Tuning a minibinder against a PepSY domain protein

The target is a PepSY domain-containing protein from Nitrososphaerota, possibly a single domain of it: MIKPISDPDMRVKSWEEAKQLALQEAKRRLAVEIRKYWVDSISLEPRSHGGLWNVRLDLQTRKGFRKRLIKVAMKIDPETGEVREFAASAGSARAI

The starting design is an 84-residue minibinder: SLPGFIMFRFDPKNPDKPSSLGTVFSIRPSDDRSVSVRILRAYKKGDKYYAIIRIEGKEREVEASYDAKNEFLIILDEDLLKLV

Computed backbone of the complex, before any changes:
Amino acid sequence: MIKPISDPDMRVKSWEEAKQLALQEAKRRLAVEIRKYWVDSISLEPRSHGGLWNVRLDLQTRKGFRKRLIKVAMKIDPETGEVREFAASAGSARAI
Amino acid sequence: SLPGFIMFRFDPKNPDKPSSLGTVFSIRPSDDRSVSVRILRAYKKGDKYYAIIRIEGKEREVEASYDAKNEFLIILDEDLLKLV
């Protein structure tokens, strides 16, 4: 069981917070409505090695009449909440 | 300092479903070394959960925790680092 991080200097203290931040950032960067999402994976590297949240999501998106499956991957700084890296690619219909 | 971990989607009714099982993760044994971890499959045995991973070209078994509410398996980086 992963317990919430209780370090008071952390801006992003849990995988749930990292997920929500990633969803908001994907919506903003891709300029899409997110209809459905699934978390594929989340990881946190130790801070002694420059630890970042790594969030991978599968998104069912809409933009106008166009519906798309998009996979996103983000690296988020747990102290600041800054999205350090962002990647998006076409999703597989099976992945959702 | 915060402990590292990997969590990924797992459905015990469909443990061989490939969409979540092909994911590659990175762990760092040191500041200048990164090692890839690929999840090959996962399963329940008794009350415990395990993942079969590929790490440094070898298939290894590692114990995992299951979050039933969110349907994730969770592997601590400390347990992965013992294998490198």
């Amino acid at each position: 069981m992963i317990k919430p991080i209780s370090d008071p200097d952390m801006r992003v203290k849990s995988w749930e917070e990292a997920k929500q931040l990633a969803l908001q950032e994907a919506k903003r960067r891709l300029a899409v409505e997110i209809r459905k999402y699934w978390v594929d994976s989340i990881s946190l590297e130790p801070r002694s090695h420059g630890g970042l949240w790594n969030v991978r999501l599968d998104l069912q998106t809409r933009k106008g009449f166009r519906k798309r499956l998009i996979k996103v991957a983000m690296k988020i700084d747990p102290e600041t909440g800054e999205v350090r890296e962002f990647a998006a690619s076409a999703g597989s219909a099976r992945a959702i | 300092s915060l402990p590292g971990f990997i969590m990924f989607r797992f459905d015990p009714k469909n443990p061989d479903k490939p969409s979540s099982l092909g994911t590659v993760f990175s762990i760092r044994p040191s500041d200048d070394r990164s090692v890839s971890v690929r999840i090959l499959r996962a399963y329940k045995k008794g009350d415990k959960y395990y993942a079969i991973i590929r790490i440094e070209g070898k298939e290894r078994e590692v114990e995992a925790s299951y979050d039933a509410k969110n349907e994730f398996l969770i592997i601590l980086d400390e347990d992965l680092l013992k294998l490198v």

The site centers on a target strand running from Trp38 to Glu45. The binder's first strand pairs with it, forming backbone hydrogen bonds to target Asp40, Ile42 and Leu44. Nearby, the target offers hydrophobic Ile2, Trp15 and Trp53, and a loop beginning at Pro46.

All structures and binding outcomes here are computed predictions, not measurements. Each candidate is built from and compared with the best design so far, called the parent.

Binder Lys13 sits in a loop with no steady target contact. Does K13D leave the target more firmly bound? No, the predicted grip is about the same. Aspartate makes no steady contact either, which probably explains why reversing the charge matters little.

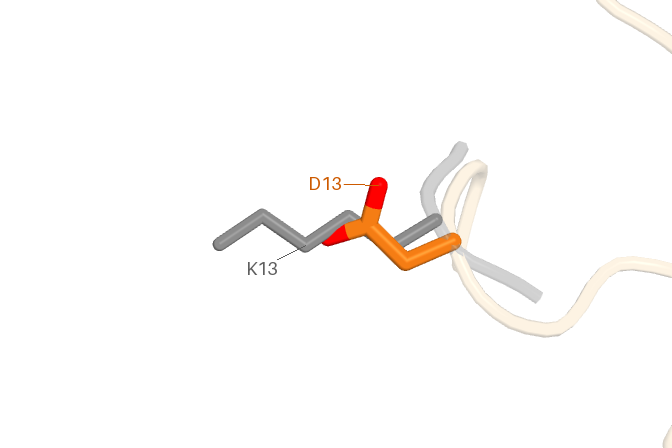
K13D has no target residue close enough to draw; close-ups show old side chains in gray, new ones in orange and target residues in blue. Only one of the repeated predictions is pictured each time, with dashes for its possible hydrogen bonds; a bond that most other predictions lack is treated as absent in the text.

In the binder's loops, Gly4 grazes target Leu44 and Pro46, and Ser20 grazes target Asp40. What happens with G4K/S20K? Predicted binding gets far weaker, and no reliable complex emerges. Lysine may crowd the space beside position 4, though either substitution could be responsible.

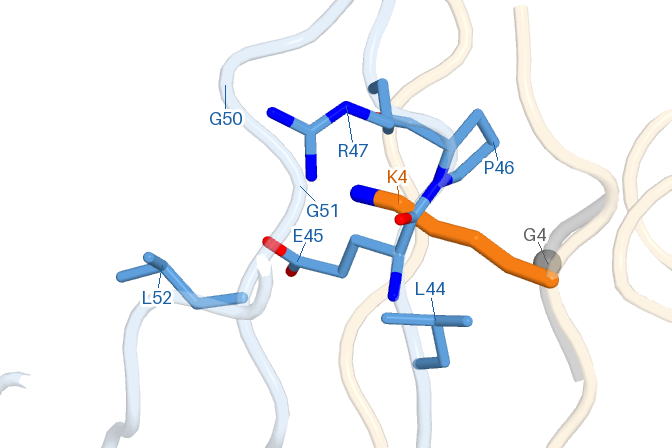
G4K, laid onto the parent's pose, beside target Leu44, Glu45, Pro46 and Arg47.

Phe5, on the binder's first strand, rests against target Ile2 and Trp53 and pairs its backbone with target Leu44. Suppose someone claims F5A binds better: should we agree? No, it is predicted to bind far worse, with no trustworthy pose. Alanine can still form backbone bonds, so the likely loss is the ring that fills this hydrophobic patch.

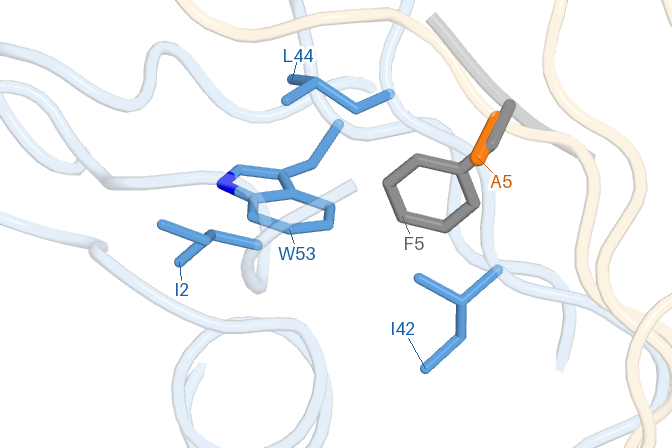
F5A among target Ile2, Ile42, Leu44 and Trp53.

Among the binder's loop residues, Pro18 has no steady contact, Ser19 brushes target Asp40, and Asp31 brushes target His49. Is P18S/S19P/D31P a stronger binder? No, it is predicted to bind about as well. Pro31 settles against target His49 without a net benefit, while contacts at the other two positions are unchanged.

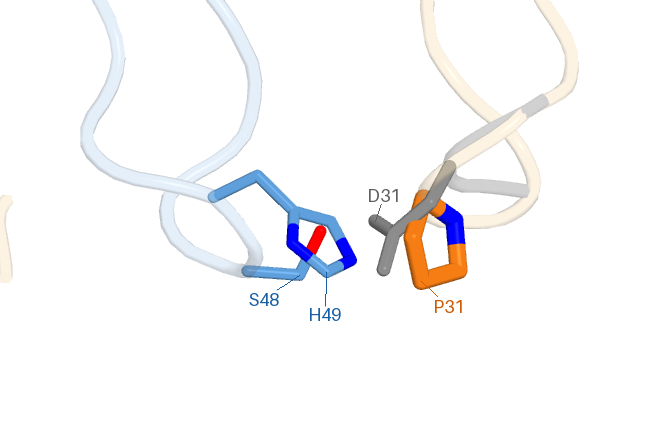
D31P beside target Ser48 and His49.

Arg9, on the binder's first strand, pairs its backbone with target Asp40 and forms a salt bridge with target Asp58. Is R9E/D31G, which also removes the side chain near target His49, an improvement? No, it is a large predicted step backward, leaving the pose uncertain. Glutamate plausibly repels those target aspartates, although a loop loosened by glycine could contribute.

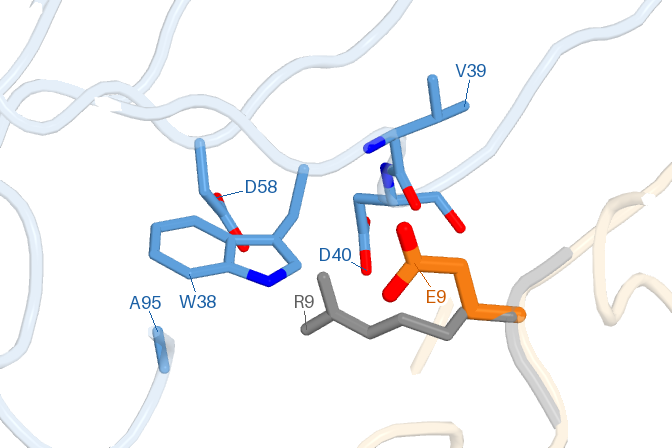
R9E, laid onto the parent's pose, near target Trp38, Val39, Asp40 and Asp58.

Asp77, in the binder's helix, lightly touches target Leu44, Glu45 and Pro46. How does S19P/D31P/D77Q, combining a change there with the two loop prolines, alter recognition? Predicted recognition worsens. Binder Pro19 and Gln77 keep the old glancing contacts, while Pro31 has no steady partner. These small differences do not by themselves explain the decline.

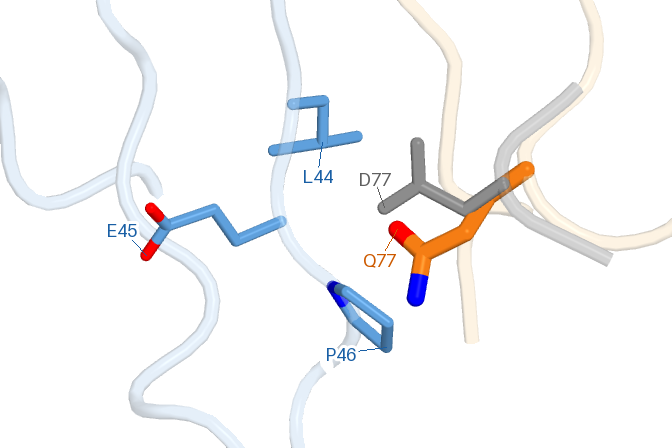
D77Q beside target Leu44, Glu45 and Pro46.

Binder loop residue Asp16 has no steady contact, and Val24, on the second strand, skims target Arg56. Does D16E/V24T hold the target more firmly? No, about as firmly in the prediction. Neither new residue engages the target steadily, consistent with modest changes outside the core interface.

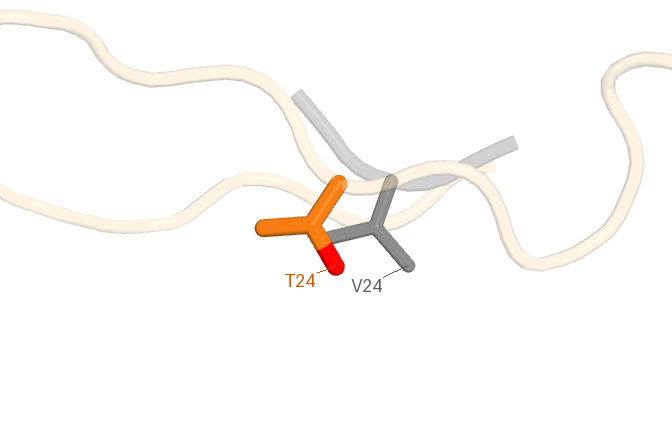
V24T, with no target residue near enough to show.

The parent still has Ser19 grazing target Asp40 and Asp77 grazing target Leu44 through Pro46. What happens with just S19P/D77Q? Predicted binding improves, and this candidate becomes the parent. Binder Gln77 now packs against target Pro46, while Pro19 remains a light contact. Binder Ser20 gains a hydrogen bond to target Asp40 and binder Asp31 bonds to target Ser48, though binder Leu2 leaves target Met10.

Removing a negative charge near target Glu45 may help, as may stiffening the loop with proline. The earlier triple substitution S19P/D31P/D77Q differs only by D31P, so keeping Asp31 matters in this setting, probably for its hydrogen bonds.

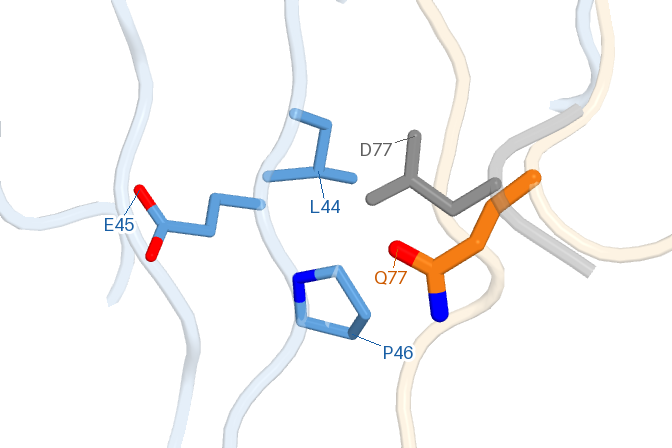
D77Q with target Leu44, Glu45 and Pro46.

Binder Pro18, now next to another proline, has no steady target contact. Would you agree that P18S binds better? The prediction agrees, and the substitution is carried forward. Ser18 also lacks a steady contact, but binder Leu2 gains packing against target Leu44. A more relaxed loop might let the binder settle differently; the local contacts offer no explanation.

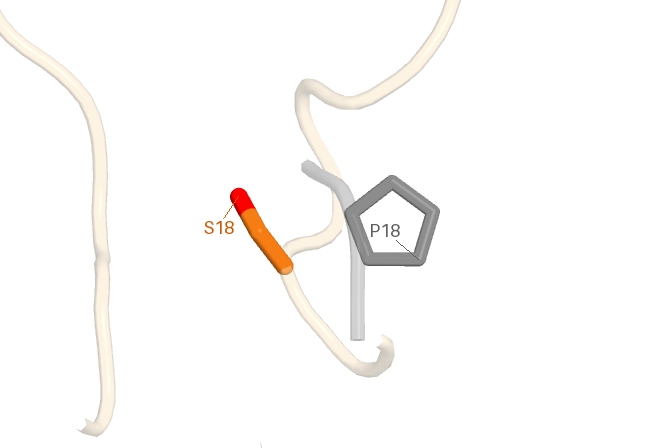
P18S, with no target residue close enough to appear.

Binder Val24 skims target Arg56, and binder Gln77 rests on target Pro46. Is V24T/Q77E a stronger binder? No, it is predicted to be far weaker. Thr24 makes a backbone hydrogen bond to target Arg56 and Glu77 stays on target Pro46, but binder Phe5, Phe8 and Thr23 lose their packing on target Ile2, Ser41 and Arg56, respectively. Since V24T is tolerated in an earlier pair, suspicion falls on the negative charge returning near target Glu45, though it is not tested alone.

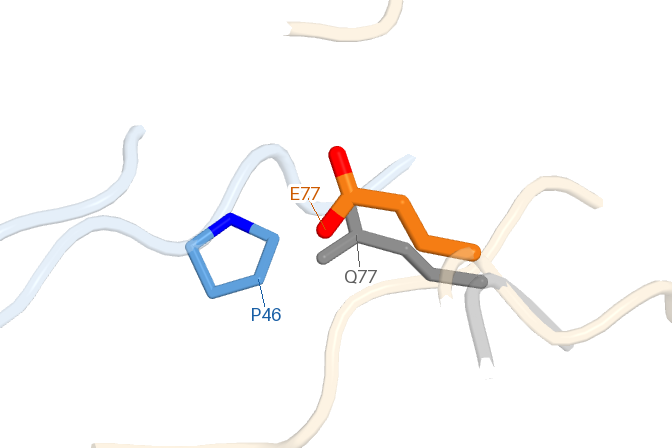
Q77E beside target Pro46.

Binder Ser20 hydrogen-bonds to the backbone of target Asp40, the binder's second-strand Thr23 leans on target Arg56, and its loop residue Ser30 has no steady contact. Is S20A/T23K/S30D an improvement? Yes, a predicted improvement, making it the new parent. Yet Ala20 and Asp30 have no steady contacts, and Lys23 only grazes target Arg56. Longer-range attraction, perhaps between binder Lys23 and target Asp40, could contribute, but the contacts do not account for the gain.

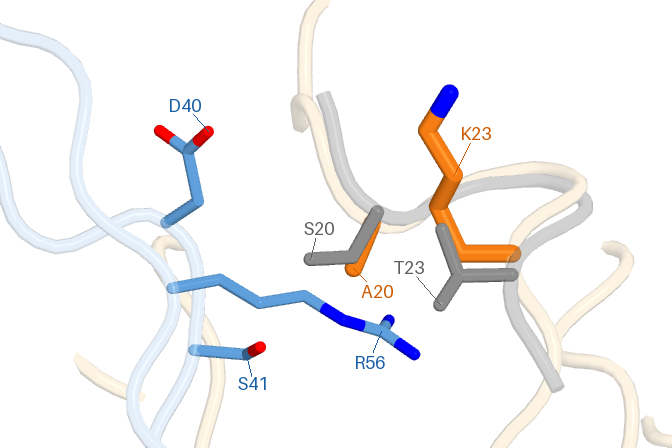
T23K and S20A near target Asp40, Ser41 and Arg56.

Binder Leu2, in the opening loop, packs against target Ile5 and Leu44, while Phe72, on the binder's seventh strand, covers target Trp15 and Val39. How does L2T/F72L alter recognition? It worsens in the prediction. Thr2 retains only target Ile5, Leu72 keeps the ring's partners, and binder Val24 loses a backbone bond to target Arg56. Both replacements are smaller and probably bury less hydrophobic surface, but their effects cannot be separated.

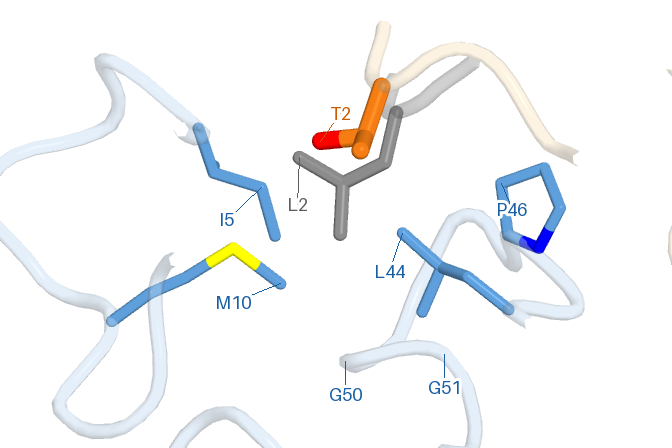
L2T near target Ile5, Met10, Leu44 and Pro46.

Binder loop residue Asn70 also lies against target Trp15. Does N70Y tighten the hold? No, modelled binding stays about level. Tyrosine touches the same tryptophan and finds no new partner, suggesting that a ring adds little here.

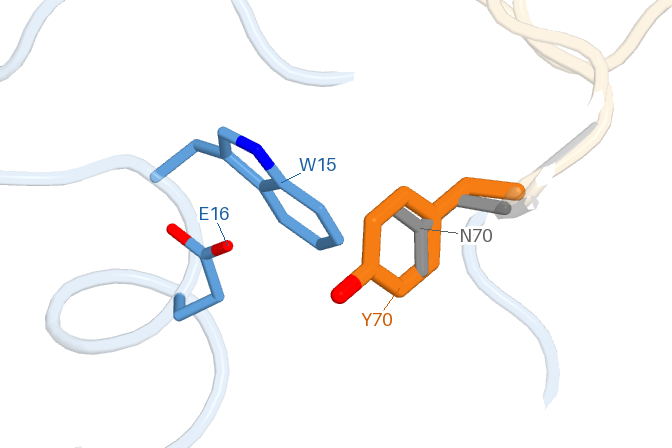
N70Y beside target Trp15 and Glu16.

Binder Gly4 only just reaches target Leu44 and Pro46. What happens if we go with G4M? Predicted binding becomes far weaker. Methionine packs against both residues, but binder Asp31 loses its hydrogen bonds to target Ser48. Together with the lysine candidate, this suggests that a long side chain here disturbs the fit against the target loop, even when it adds contact.

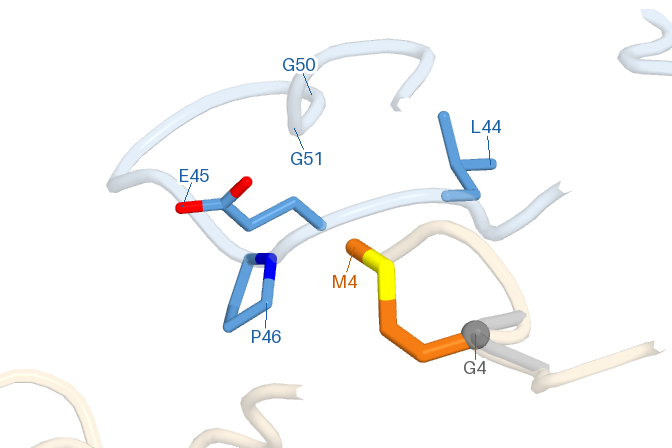
G4M near target Leu44, Glu45, Pro46, Gly50 and Gly51.

Binder Asp31 nestles against target Ser48, bonding to its backbone and side chain. Does the claim that D31Q binds better hold up? No, it is predicted to bind worse. Gln31 rests on target His49 instead, and a new bond from binder Ser26 to target Glu45 does not make up the difference. The short carboxylate seems better placed to accept the target serine's hydrogen bonds.

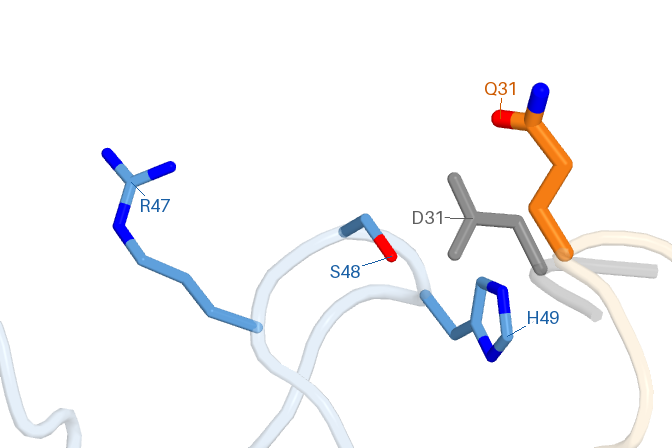
D31Q beside target Arg47, Ser48 and His49.

Phe8, on the binder's first strand, lies over target Ser41. Is F8S a stronger binder? No, it is computed to be far weaker. Ser8 bonds to the backbone of target Asp40, and binder Lys23 gains a salt bridge to that residue, but binder Ile6 and Pro19 lose packing on target Ser43 and Asp40. The ring apparently supports a close fit that these polar contacts cannot replace.

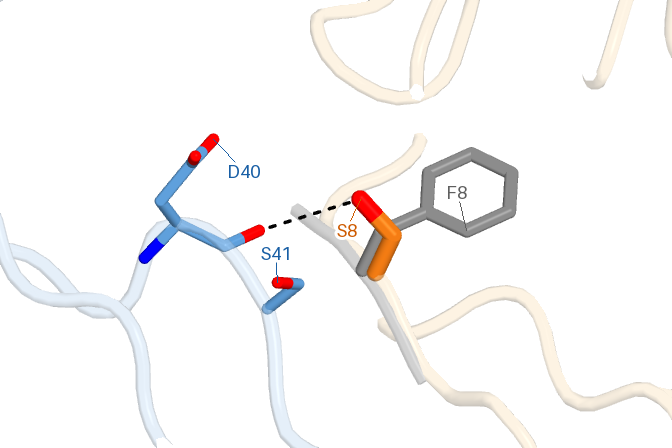
F8S beside target Asp40 and Ser41.

The best design overall carries P18S/S19P/S20A/T23K/S30D/D77Q. It has a confidently modelled interface and is predicted to bind far better than the start.

Its sequence is: SLPGFIMFRFDPKNPDKSPALGKVFSIRPDDDRSVSVRILRAYKKGDKYYAIIRIEGKEREVEASYDAKNEFLIILQEDLLKLV

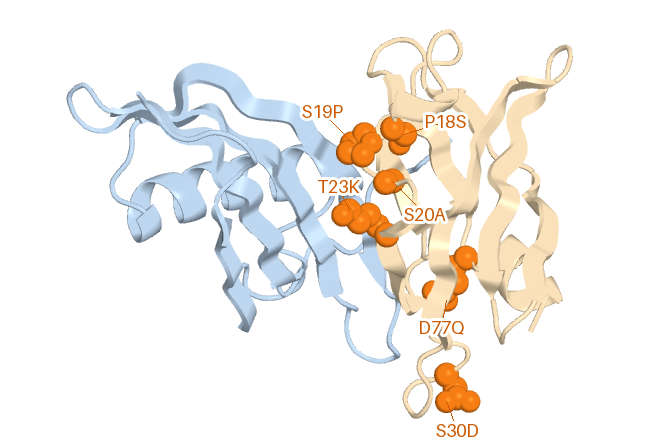
The final complex, with the target in pale blue, the binder in pale orange and side chains that differ from the start as orange spheres.

For this target, the predictions favor a binder strand whose positions 5, 7 and 9 pair with target Leu44, Ile42 and Asp40, surrounded by substantial hydrophobic side chains. Binder Phe5 meets target Ile2 and Trp53, Phe8 covers target Ser41, and Met7 and Phe72 meet target Trp15. The evidence is most direct for Phe5 and Phe8; binder Leu2, Arg9 and Phe72 look worth keeping but are changed only in pairs, and Met7 is untested.

Near the target loop, the predictions favor a binder with glycine at 4, aspartate at 31 to bond with target Ser48, and probably neutral glutamine at 77 against target Pro46. Away from direct contact, they prefer binder Ser18 beside Pro19. They argue against long side chains at 4, likely against acidic ones at 9 and 77, and against trading the first strand's aromatic packing for extra polar contacts.